The target is RsfS, the ribosomal silencing factor of Gammaproteobacteria, which keeps the two ribosomal subunits from joining.

Target sequence: MNSKNIELSLVNELDNSKAHDVVTINVSKITSEMMSMIIATGNSTRHVRSVSMAITEFAKNQDIKVIGIEGQNSGEWVLIDLGDTVVHVMLSETRKLYDLEKLWSQPKSAS

The binder is an antibody Fv with a heavy chain (HC) and a light chain (LC), numbered sequentially along each chain.

Starting sequences: VH: EVQLVESGGGLVQPGGSLRLSCAASGYLIITYSMHWVRQAPGKGLEWVARVVPLIGPTSYNQKFKGRFTLSVDNSKNTAYLQMNSLRAEDTAVYYCARKNPYWWGQGTLVTVSS VL: DIQMTQSPSSLSASVGDRVTITCRSSQSLLDDFGFNQLHWYQQKPGKAPKLLIYTASNLGSGVPSRFSGSGSGTDFTLTISSLQPEDFATYFCSQSYDLPYTFGQGTKVEIK

A model of the two together, with the target as the first chain:
Amino acid sequence: MNSKNIELSLVNELDNSKAHDVVTINVSKITSEMMSMIIATGNSTRHVRSVSMAITEFAKNQDIKVIGIEGQNSGEWVLIDLGDTVVHVMLSETRKLYDLEKLWSQPKSAS
Amino acid sequence: EVQLVESGGGLVQPGGSLRLSCAASGYLIITYSMHWVRQAPGKGLEWVARVVPLIGPTSYNQKFKGRFTLSVDNSKNTAYLQMNSLRAEDTAVYYCARKNPYWWGQGTLVTVSS
Amino acid sequence: DIQMTQSPSSLSASVGDRVTITCRSSQSLLDDFGFNQLHWYQQKPGKAPKLLIYTASNLGSGVPSRFSGSGSGTDFTLTISSLQPEDFATYFCSQSYDLPYTFGQGTKVEIK
Repeated sequence: MNSKNIELSLVNELDNSKAHDVVTINVSKITSEMMSMIIATGNSTRHVRSVSMAITEFAKNQDIKVIGIEGQNSGEWVLIDLGDTVVHVMLSETRKLYDLEKLWSQPKSAS
Repeated sequence: EVQLVESGGGLVQPGGSLRLSCAASGYLIITYSMHWVRQAPGKGLEWVARVVPLIGPTSYNQKFKGRFTLSVDNSKNTAYLQMNSLRAEDTAVYYCARKNPYWWGQGTLVTVSS
Repeated sequence: DIQMTQSPSSLSASVGDRVTITCRSSQSLLDDFGFNQLHWYQQKPGKAPKLLIYTASNLGSGVPSRFSGSGSGTDFTLTISSLQPEDFATYFCSQSYDLPYTFGQGTKVEIK
């Protein structure tokens, strides 16, 4: 599965897990290391962990290596590094601490 | 290519302060966690602190409670370690690294000596 | 804090030898997602550590296939199947299961 198909499938898995405010940021023009960053929100620490687990299970089923996972014990924020795509799942309270819209406006070369 | 470049190390007297910088290039620091790890001469590795630049929270090894502060400037793609009340036992090479850690800088030497 | 105990502290071996280094943690490093949060690093004198193995058994990018990792829970092993002259280094395990992250004391590998 190529990187774009993986990205779309990850968004679908996030939606199926009832995550909300899903945003995909194309970072391929900012870094040569990866294609995209996906940010999603869960309603509780249990929900954030459940969504994150669904993403890691999807990756395993697709033979996509999970290079790293952080924050899974608390569930306030979970980072899942899949190589070409990095997925962040967080509580809405945590997401409110950052103005994520400014990330889209900072790099002029970002799409 | 991904690079992490530490700077700001040097000789400082006991009780003094020093700010280390970790300038990242080839990726955005908001993508991953960033860590500081130190190594005293001839000794093993010791985790110092972690920041999650996307959302801001920091975690510290309690050994350094109240003396070290980690911060980020996302617009400069740079993390900082402010070290206060330095002691001789803080003499070490300080590395920045991203993830668990996965990718390491080359380190900057801090020497605390009178 | 999770204590990480490596064995041996040092060893001498010849080129071509199989080398085994162990790491034991004071508690299980297997997380709820099924990953062992145990990593191995190589450090040469005067250099930063380099990742060899992540999550107990996965080879880091660009790492020669003679390196492998195994184990789960509290007991982990790094194996070098055929020691090469460039493998002279100190090897560390680390855990990222719980804060503070901790490292083993290191194993110095010397070539005879």

The site spans a sheet and its neighboring helices and loops. The strands mix hydrophobic residues, including I67, W77, L79, V86 and M90, with the acids E70 and D81, while a helix presents R49, M53, T56 and K60. Every structure and binding outcome here is computed, and none is measured.

Each design is compared with the parent sequence, meaning the best so far. Binder residues carry HC or LC, and unlabelled residues belong to the target.

Problem: What happens with I to L at HC position 55 and F to K at LC position 35?

Solution: The pair is predicted to diminish binding. HC I55 touches W77, M90 and T94, whereas leucine keeps only W77. The ring of LC F35 lies against T56, K60, V66 and I69, but lysine finds no lasting partner, and LC F33 loses its backbone hydrogen bond to K60. A flexible, charged side chain probably suits this partly hydrophobic patch poorly, though either edit could be responsible.

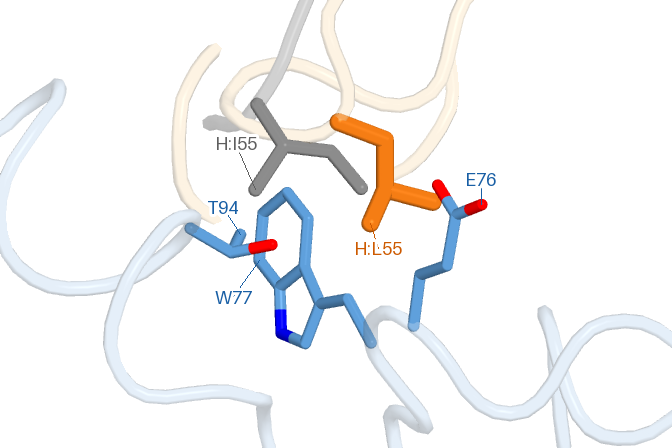
I to L at HC position 55 near E76, W77 and T94, with the old binder laid onto the new pose, the old side chain gray, the new one orange and target residues blue. These views use one predicted model apiece and draw its polar contacts as dashes; the description keeps to bonds found in a majority of the models.

Problem: How does the binder respond to Y to F at HC position 32 with F to W at LC position 33?

Solution: This design is computed to be unfavorable. HC F32 keeps the tyrosine's contact with V86 and adds L79 and D81. LC W33 preserves most of the phenylalanine's contacts but loses S52. The bigger ring may fit the helix less well, although the missing HC hydroxyl could also matter.

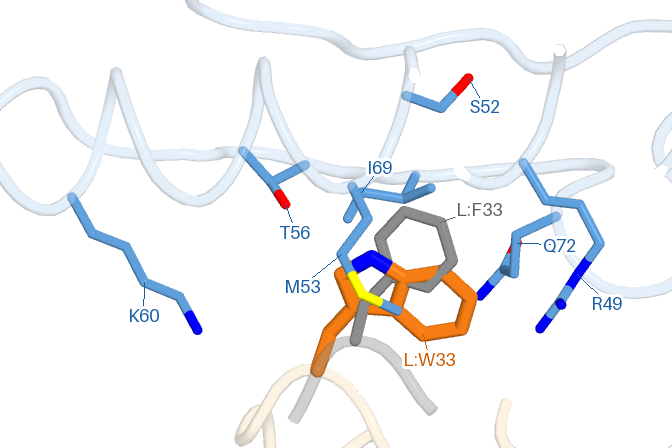
F to W at LC position 33, with S52, M53, T56, I69 and Q72.

Problem: What does P to T at HC position 53 do?

Solution: The edit is predicted to be neutral. The backbone hydrogen bond from HC P53 to Y98 disappears, and threonine makes no consistent contact. Next door, HC L54 picks up I39, which may offset the loss. The parent sequence stays.

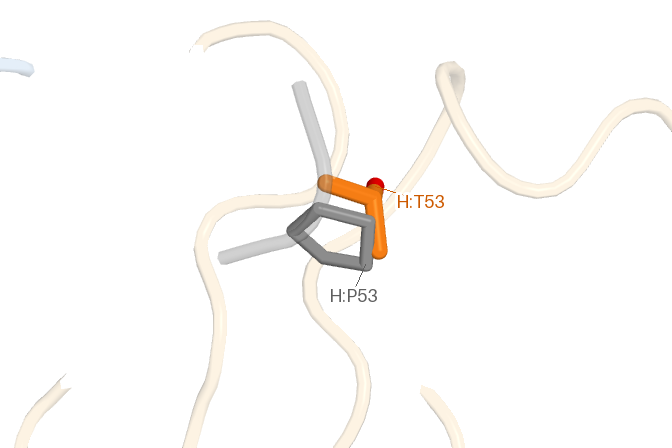
P to T at HC position 53, with no target residue near enough to draw.

Problem: What follows from T to I at HC position 31?

Solution: Isoleucine is predicted to boost binding. It retains the threonine's contact with M34 and backbone hydrogen bond to H88, and also reaches V86. Elsewhere, HC H35 gains a hydrogen bond to E70. Both side chains branch near the backbone, but isoleucine is longer and wholly nonpolar, which likely suits these hydrophobic neighbors. HC I31 joins the parent sequence.

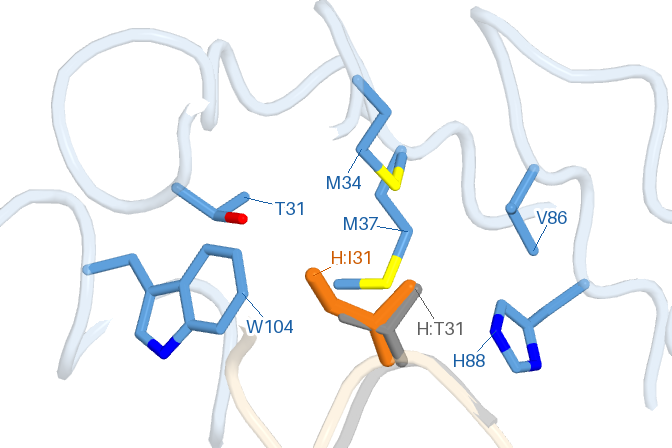
T to I at HC position 31, among M34, M37, V86 and H88.

Problem: What is the effect of Y to H at HC position 102 plus F to G at LC position 35?

Solution: Together they are predicted to be deleterious. HC Y102 rests on I67 and hydrogen bonds to its backbone, and the shorter histidine does neither. LC G35 has no side chain to cover T56, K60, V66 and I69. New contacts from HC L54 to M90 and HC N100 to G68 apparently cannot make up for these losses.

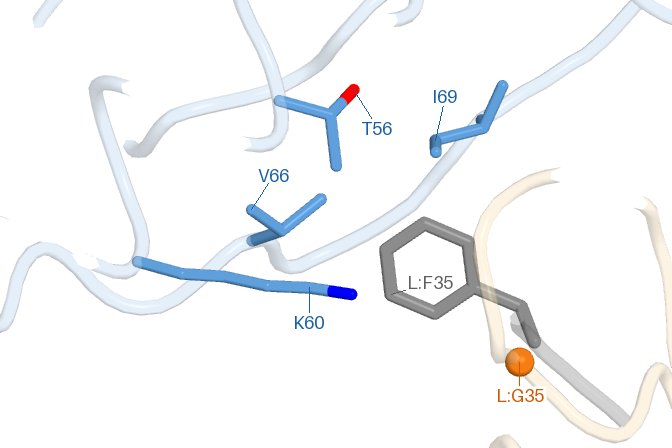
F to G at LC position 35, facing T56, K60, V66 and I69.

Problem: How do P to E at HC position 57 and D to S at LC position 32 fare?

Solution: The combination is computed to be favorable. LC D32 forms a salt bridge with R49, while serine merely grazes M53. HC P57 has no regular partner, and glutamate puts a negative charge near E76. These contacts do not explain the gain, and neither edit can be credited alone. Both enter the parent sequence.

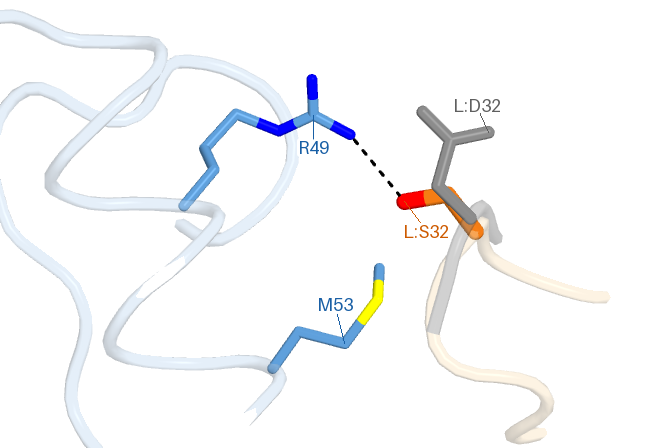
D to S at LC position 32, beside R49 and M53.

Problem: What comes of F to V at LC position 33 and Y to I at LC position 54?

Solution: These edits are predicted to be damaging. LC F33 spans R49, S52, M53, T56, I69 and Q72, with a backbone hydrogen bond to K60. Valine keeps only M53, I69 and Q72. LC I54 hardly reaches I67, where the tyrosine sits firmly. LC F35 also loses K60, and HC Y32 loses M34. Short, branched side chains seem unable to cover the same surface as the rings.

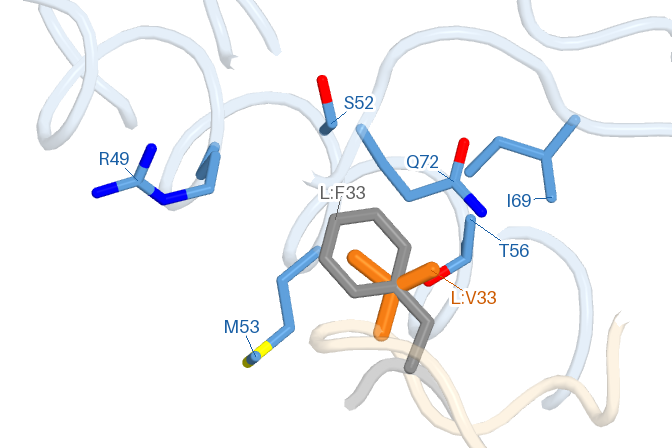
F to V at LC position 33, with R49, S52, M53, T56, I69 and Q72.

Problem: And what about Y to F at LC position 54 alone?

Solution: This edit is predicted to be tolerated, with essentially no change. Phenylalanine lies against I67 as tyrosine does, suggesting that the ring supplies the contact and the hydroxyl adds little. The parent sequence keeps its tyrosine.

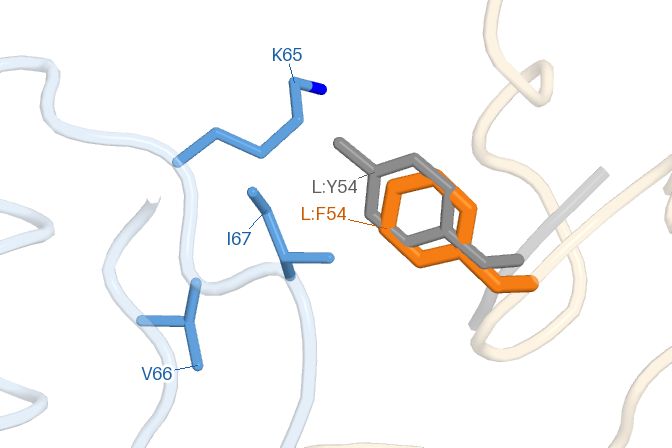
Y to F at LC position 54, next to K65, V66 and I67.

Problem: Where do I to H at HC position 31 and F to Q at LC position 35 lead?

Solution: They are predicted to diminish binding sharply. In the parent sequence, HC I31 nestles among V27, M34, M37 and V86, and LC F35 covers T56, K60 and V66. The variant yields no reliable pose, so its contacts are unknown. Making both hydrophobic contact points polar is a plausible cause.

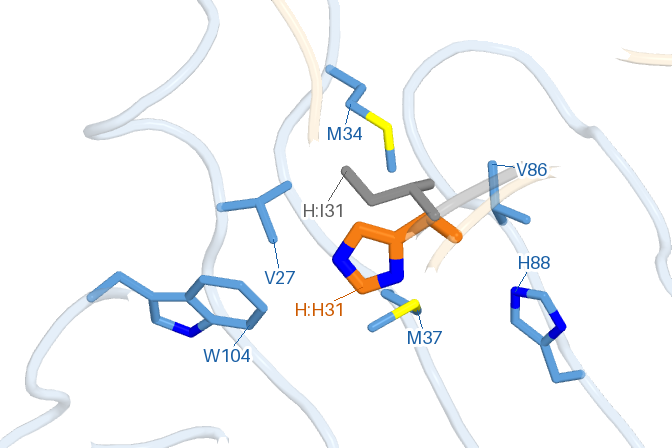
I to H at HC position 31, laid onto the parent sequence's pose among V27, M34, M37 and V86.

Problem: What happens with Y to P at HC position 27 and Y to R at LC position 97?

Solution: The result is computed to be strongly unfavorable. HC Y27 only brushes T31 and E33, while proline settles against I30. Around it, HC G26 loses its backbone hydrogen bond to T31, HC L28 loses I30, and HC I30 loses Y98. LC R97 keeps the backbone hydrogen bond to N73 and adds further bonding there. Proline may reshape the first HC loop, but the arginine cannot be cleared of blame.

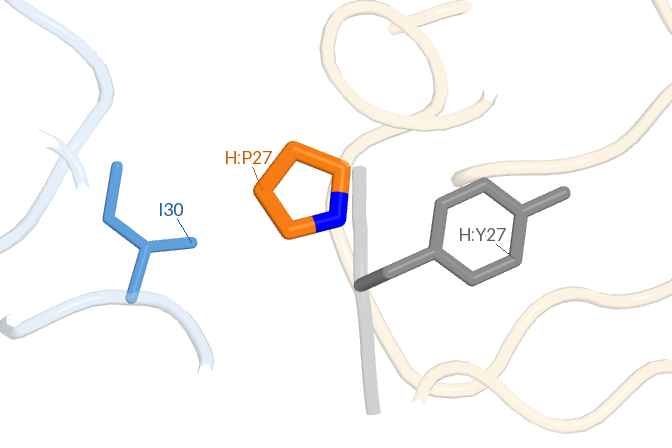
Y to P at HC position 27 near the target's I30, with the old binder laid onto the new pose.

Problem: How does G to L at HC position 26 combine with S to V at LC position 32?

Solution: This pairing is predicted to be deleterious. HC L26 keeps the glycine's backbone hydrogen bond to T31. Like serine, LC V32 only skims M53, and it now brushes Q72 and N73 too. Farther away, HC L54 gains M90, while LC Y101 loses a hydrogen bond to E70. That loss may contribute, but the edited positions offer no clear explanation.

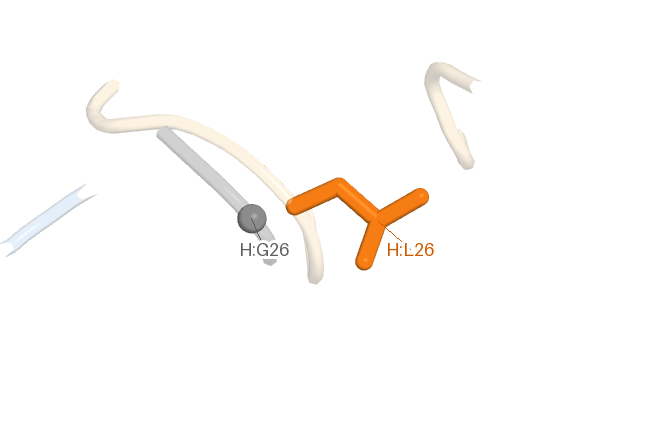
G to L at HC position 26, with no target residue within drawing range.

Problem: What do G to Q at HC position 26 and Y to K at HC position 32 bring?

Solution: The design is predicted to be neutral and is not carried forward. HC Q26 preserves the backbone hydrogen bond to T31. HC K32 gives up the tyrosine's contacts with M34 and V86 for packing on L79 and a salt bridge to D81, possibly an even trade.

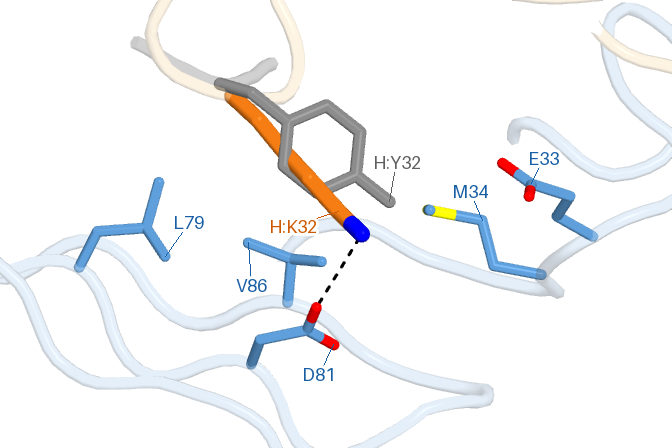
Y to K at HC position 32, with M34, L79, D81 and V86.

Problem: What is the effect of S to D at HC position 33?

Solution: Aspartate is predicted to be damaging. HC S33 hydrogen bonds to E70. Its replacement touches E70 and W77 but loses that bond and sets one acid beside another. Repulsion is the likely cost, even though HC L54 gains a contact with L100.

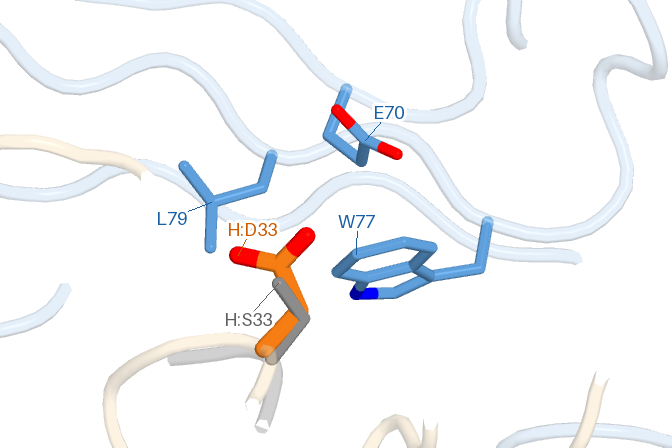
S to D at HC position 33, near E70, W77 and L79.

Problem: How do I to F at HC position 55 and Y to R at LC position 101 perform?

Solution: They are computed to be highly unfavorable. HC F55 meets W77, M90 and T94, just as isoleucine does. LC R101 turns the tyrosine's hydrogen bond with E70 into a salt bridge. The contacts leave the drop unexplained, and they show that a new charge pair is no guarantee of better predicted binding.

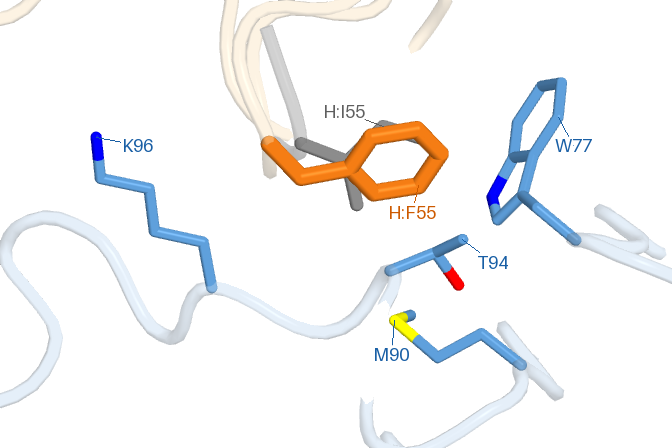
I to F at HC position 55, beside W77, M90 and T94.

Problem: What results from F to Q at LC position 33 with Y to N at LC position 97?

Solution: The edits are predicted to be severely deleterious. LC F33 normally bridges the helix to I69 and Q72, and LC Y97 makes a backbone hydrogen bond to N73. No trustworthy pose emerges for the variant. Losing the broad phenylalanine contact is a reasonable suspect, though the asparagine may share responsibility.

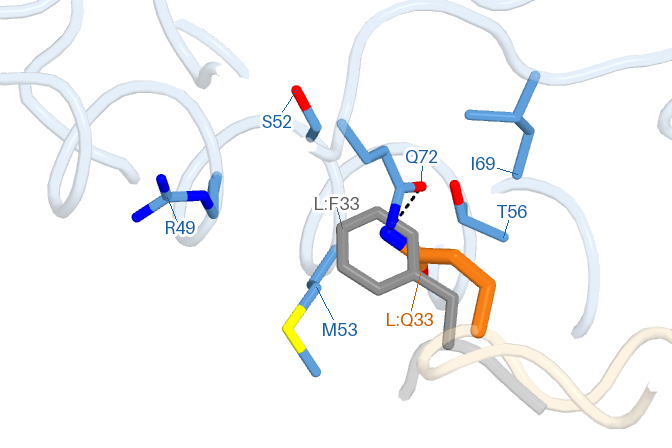
F to Q at LC position 33, with M53, T56, I69 and Q72.

Problem: What about L to G at HC position 28 and S to R at HC position 33?

Solution: Binding is predicted to diminish greatly. HC G28 scarcely touches the target's I30, which leucine packs against. HC R33 replaces the serine's hydrogen bond to E70 with a salt bridge. However, HC I31 loses M37 and V86, and HC I30 loses Y98, while HC L54 picks up M37 and HC I55 reaches Y98. A bulky arginine, a flexible glycine or both may displace the first HC loop.

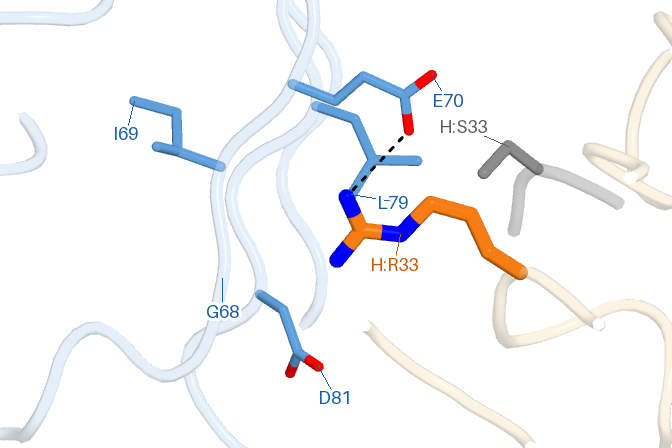
S to R at HC position 33, near E70, L79 and D81.

Problem: What do S to T at HC position 33 and K to L at HC position 99 do?

Solution: The pair is predicted to be beneficial. HC T33 keeps the hydrogen bond to E70 and adds packing against E70 and W77. HC L99 gives up the lysine's salt bridge to D81, but still touches that residue and now meets E70 and L79. Fuller nonpolar packing may outweigh the lost charge pair, although neither edit is tested alone. Both are kept.

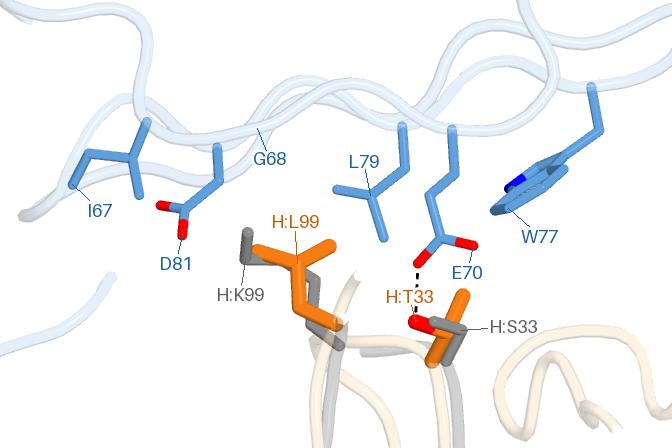
K to L at HC position 99 and S to T at HC position 33, with E70, W77, L79 and D81.

This design is the best overall and is predicted to bind far better than the start, with a confidently modelled interface. It carries HC I31, T33, E57 and L99, along with LC S32.

Final sequences: VH: EVQLVESGGGLVQPGGSLRLSCAASGYLIIIYTMHWVRQAPGKGLEWVARVVPLIGETSYNQKFKGRFTLSVDNSKNTAYLQMNSLRAEDTAVYYCARLNPYWWGQGTLVTVSS VL: DIQMTQSPSSLSASVGDRVTITCRSSQSLLDSFGFNQLHWYQQKPGKAPKLLIYTASNLGSGVPSRFSGSGSGTDFTLTISSLQPEDFATYFCSQSYDLPYTFGQGTKVEIK

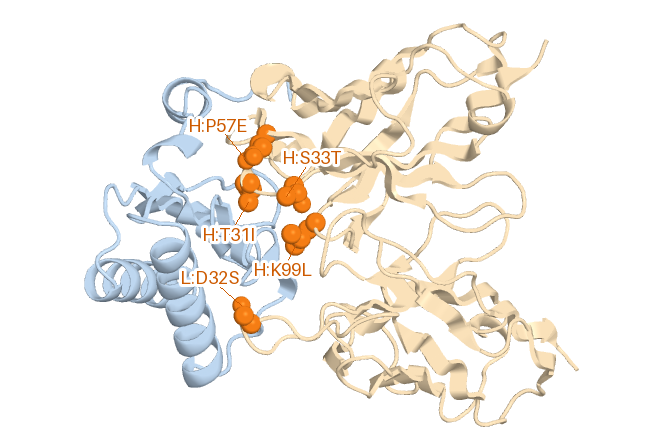
The final complex, with the target pale blue, the binder pale orange and side chains that differ from the start as orange spheres.

The predictions favor hydrophobic coverage of the sheet around a hydrogen-bonded E70. The clearest single gain is isoleucine at HC position 31, against V27 and V86. HC position 33 appears to need a small, uncharged hydroxyl side chain, with HC H35, HC R50 and LC Y101 also engaging E70. In the best design, leucine at HC position 99 covers L79, while HC L54 and HC I55 extend the packing across M37, I39, W77 and M90.

Aromatic rings carry the other side of the interface: phenylalanines at LC positions 33 and 35 against the helix and I69, HC Y102 against I67, and tyrosine or phenylalanine at LC position 54. Every design replacing LC F33 or LC F35 is predicted to bind worse, though each includes another edit.

The predictions argue against an acid at HC position 33 and suggest caution with proline at HC position 27 or glycine at HC position 28. They also give little reason to chase salt bridges: designs that add one are at best neutral, while the best design gives up those to R49 and D81.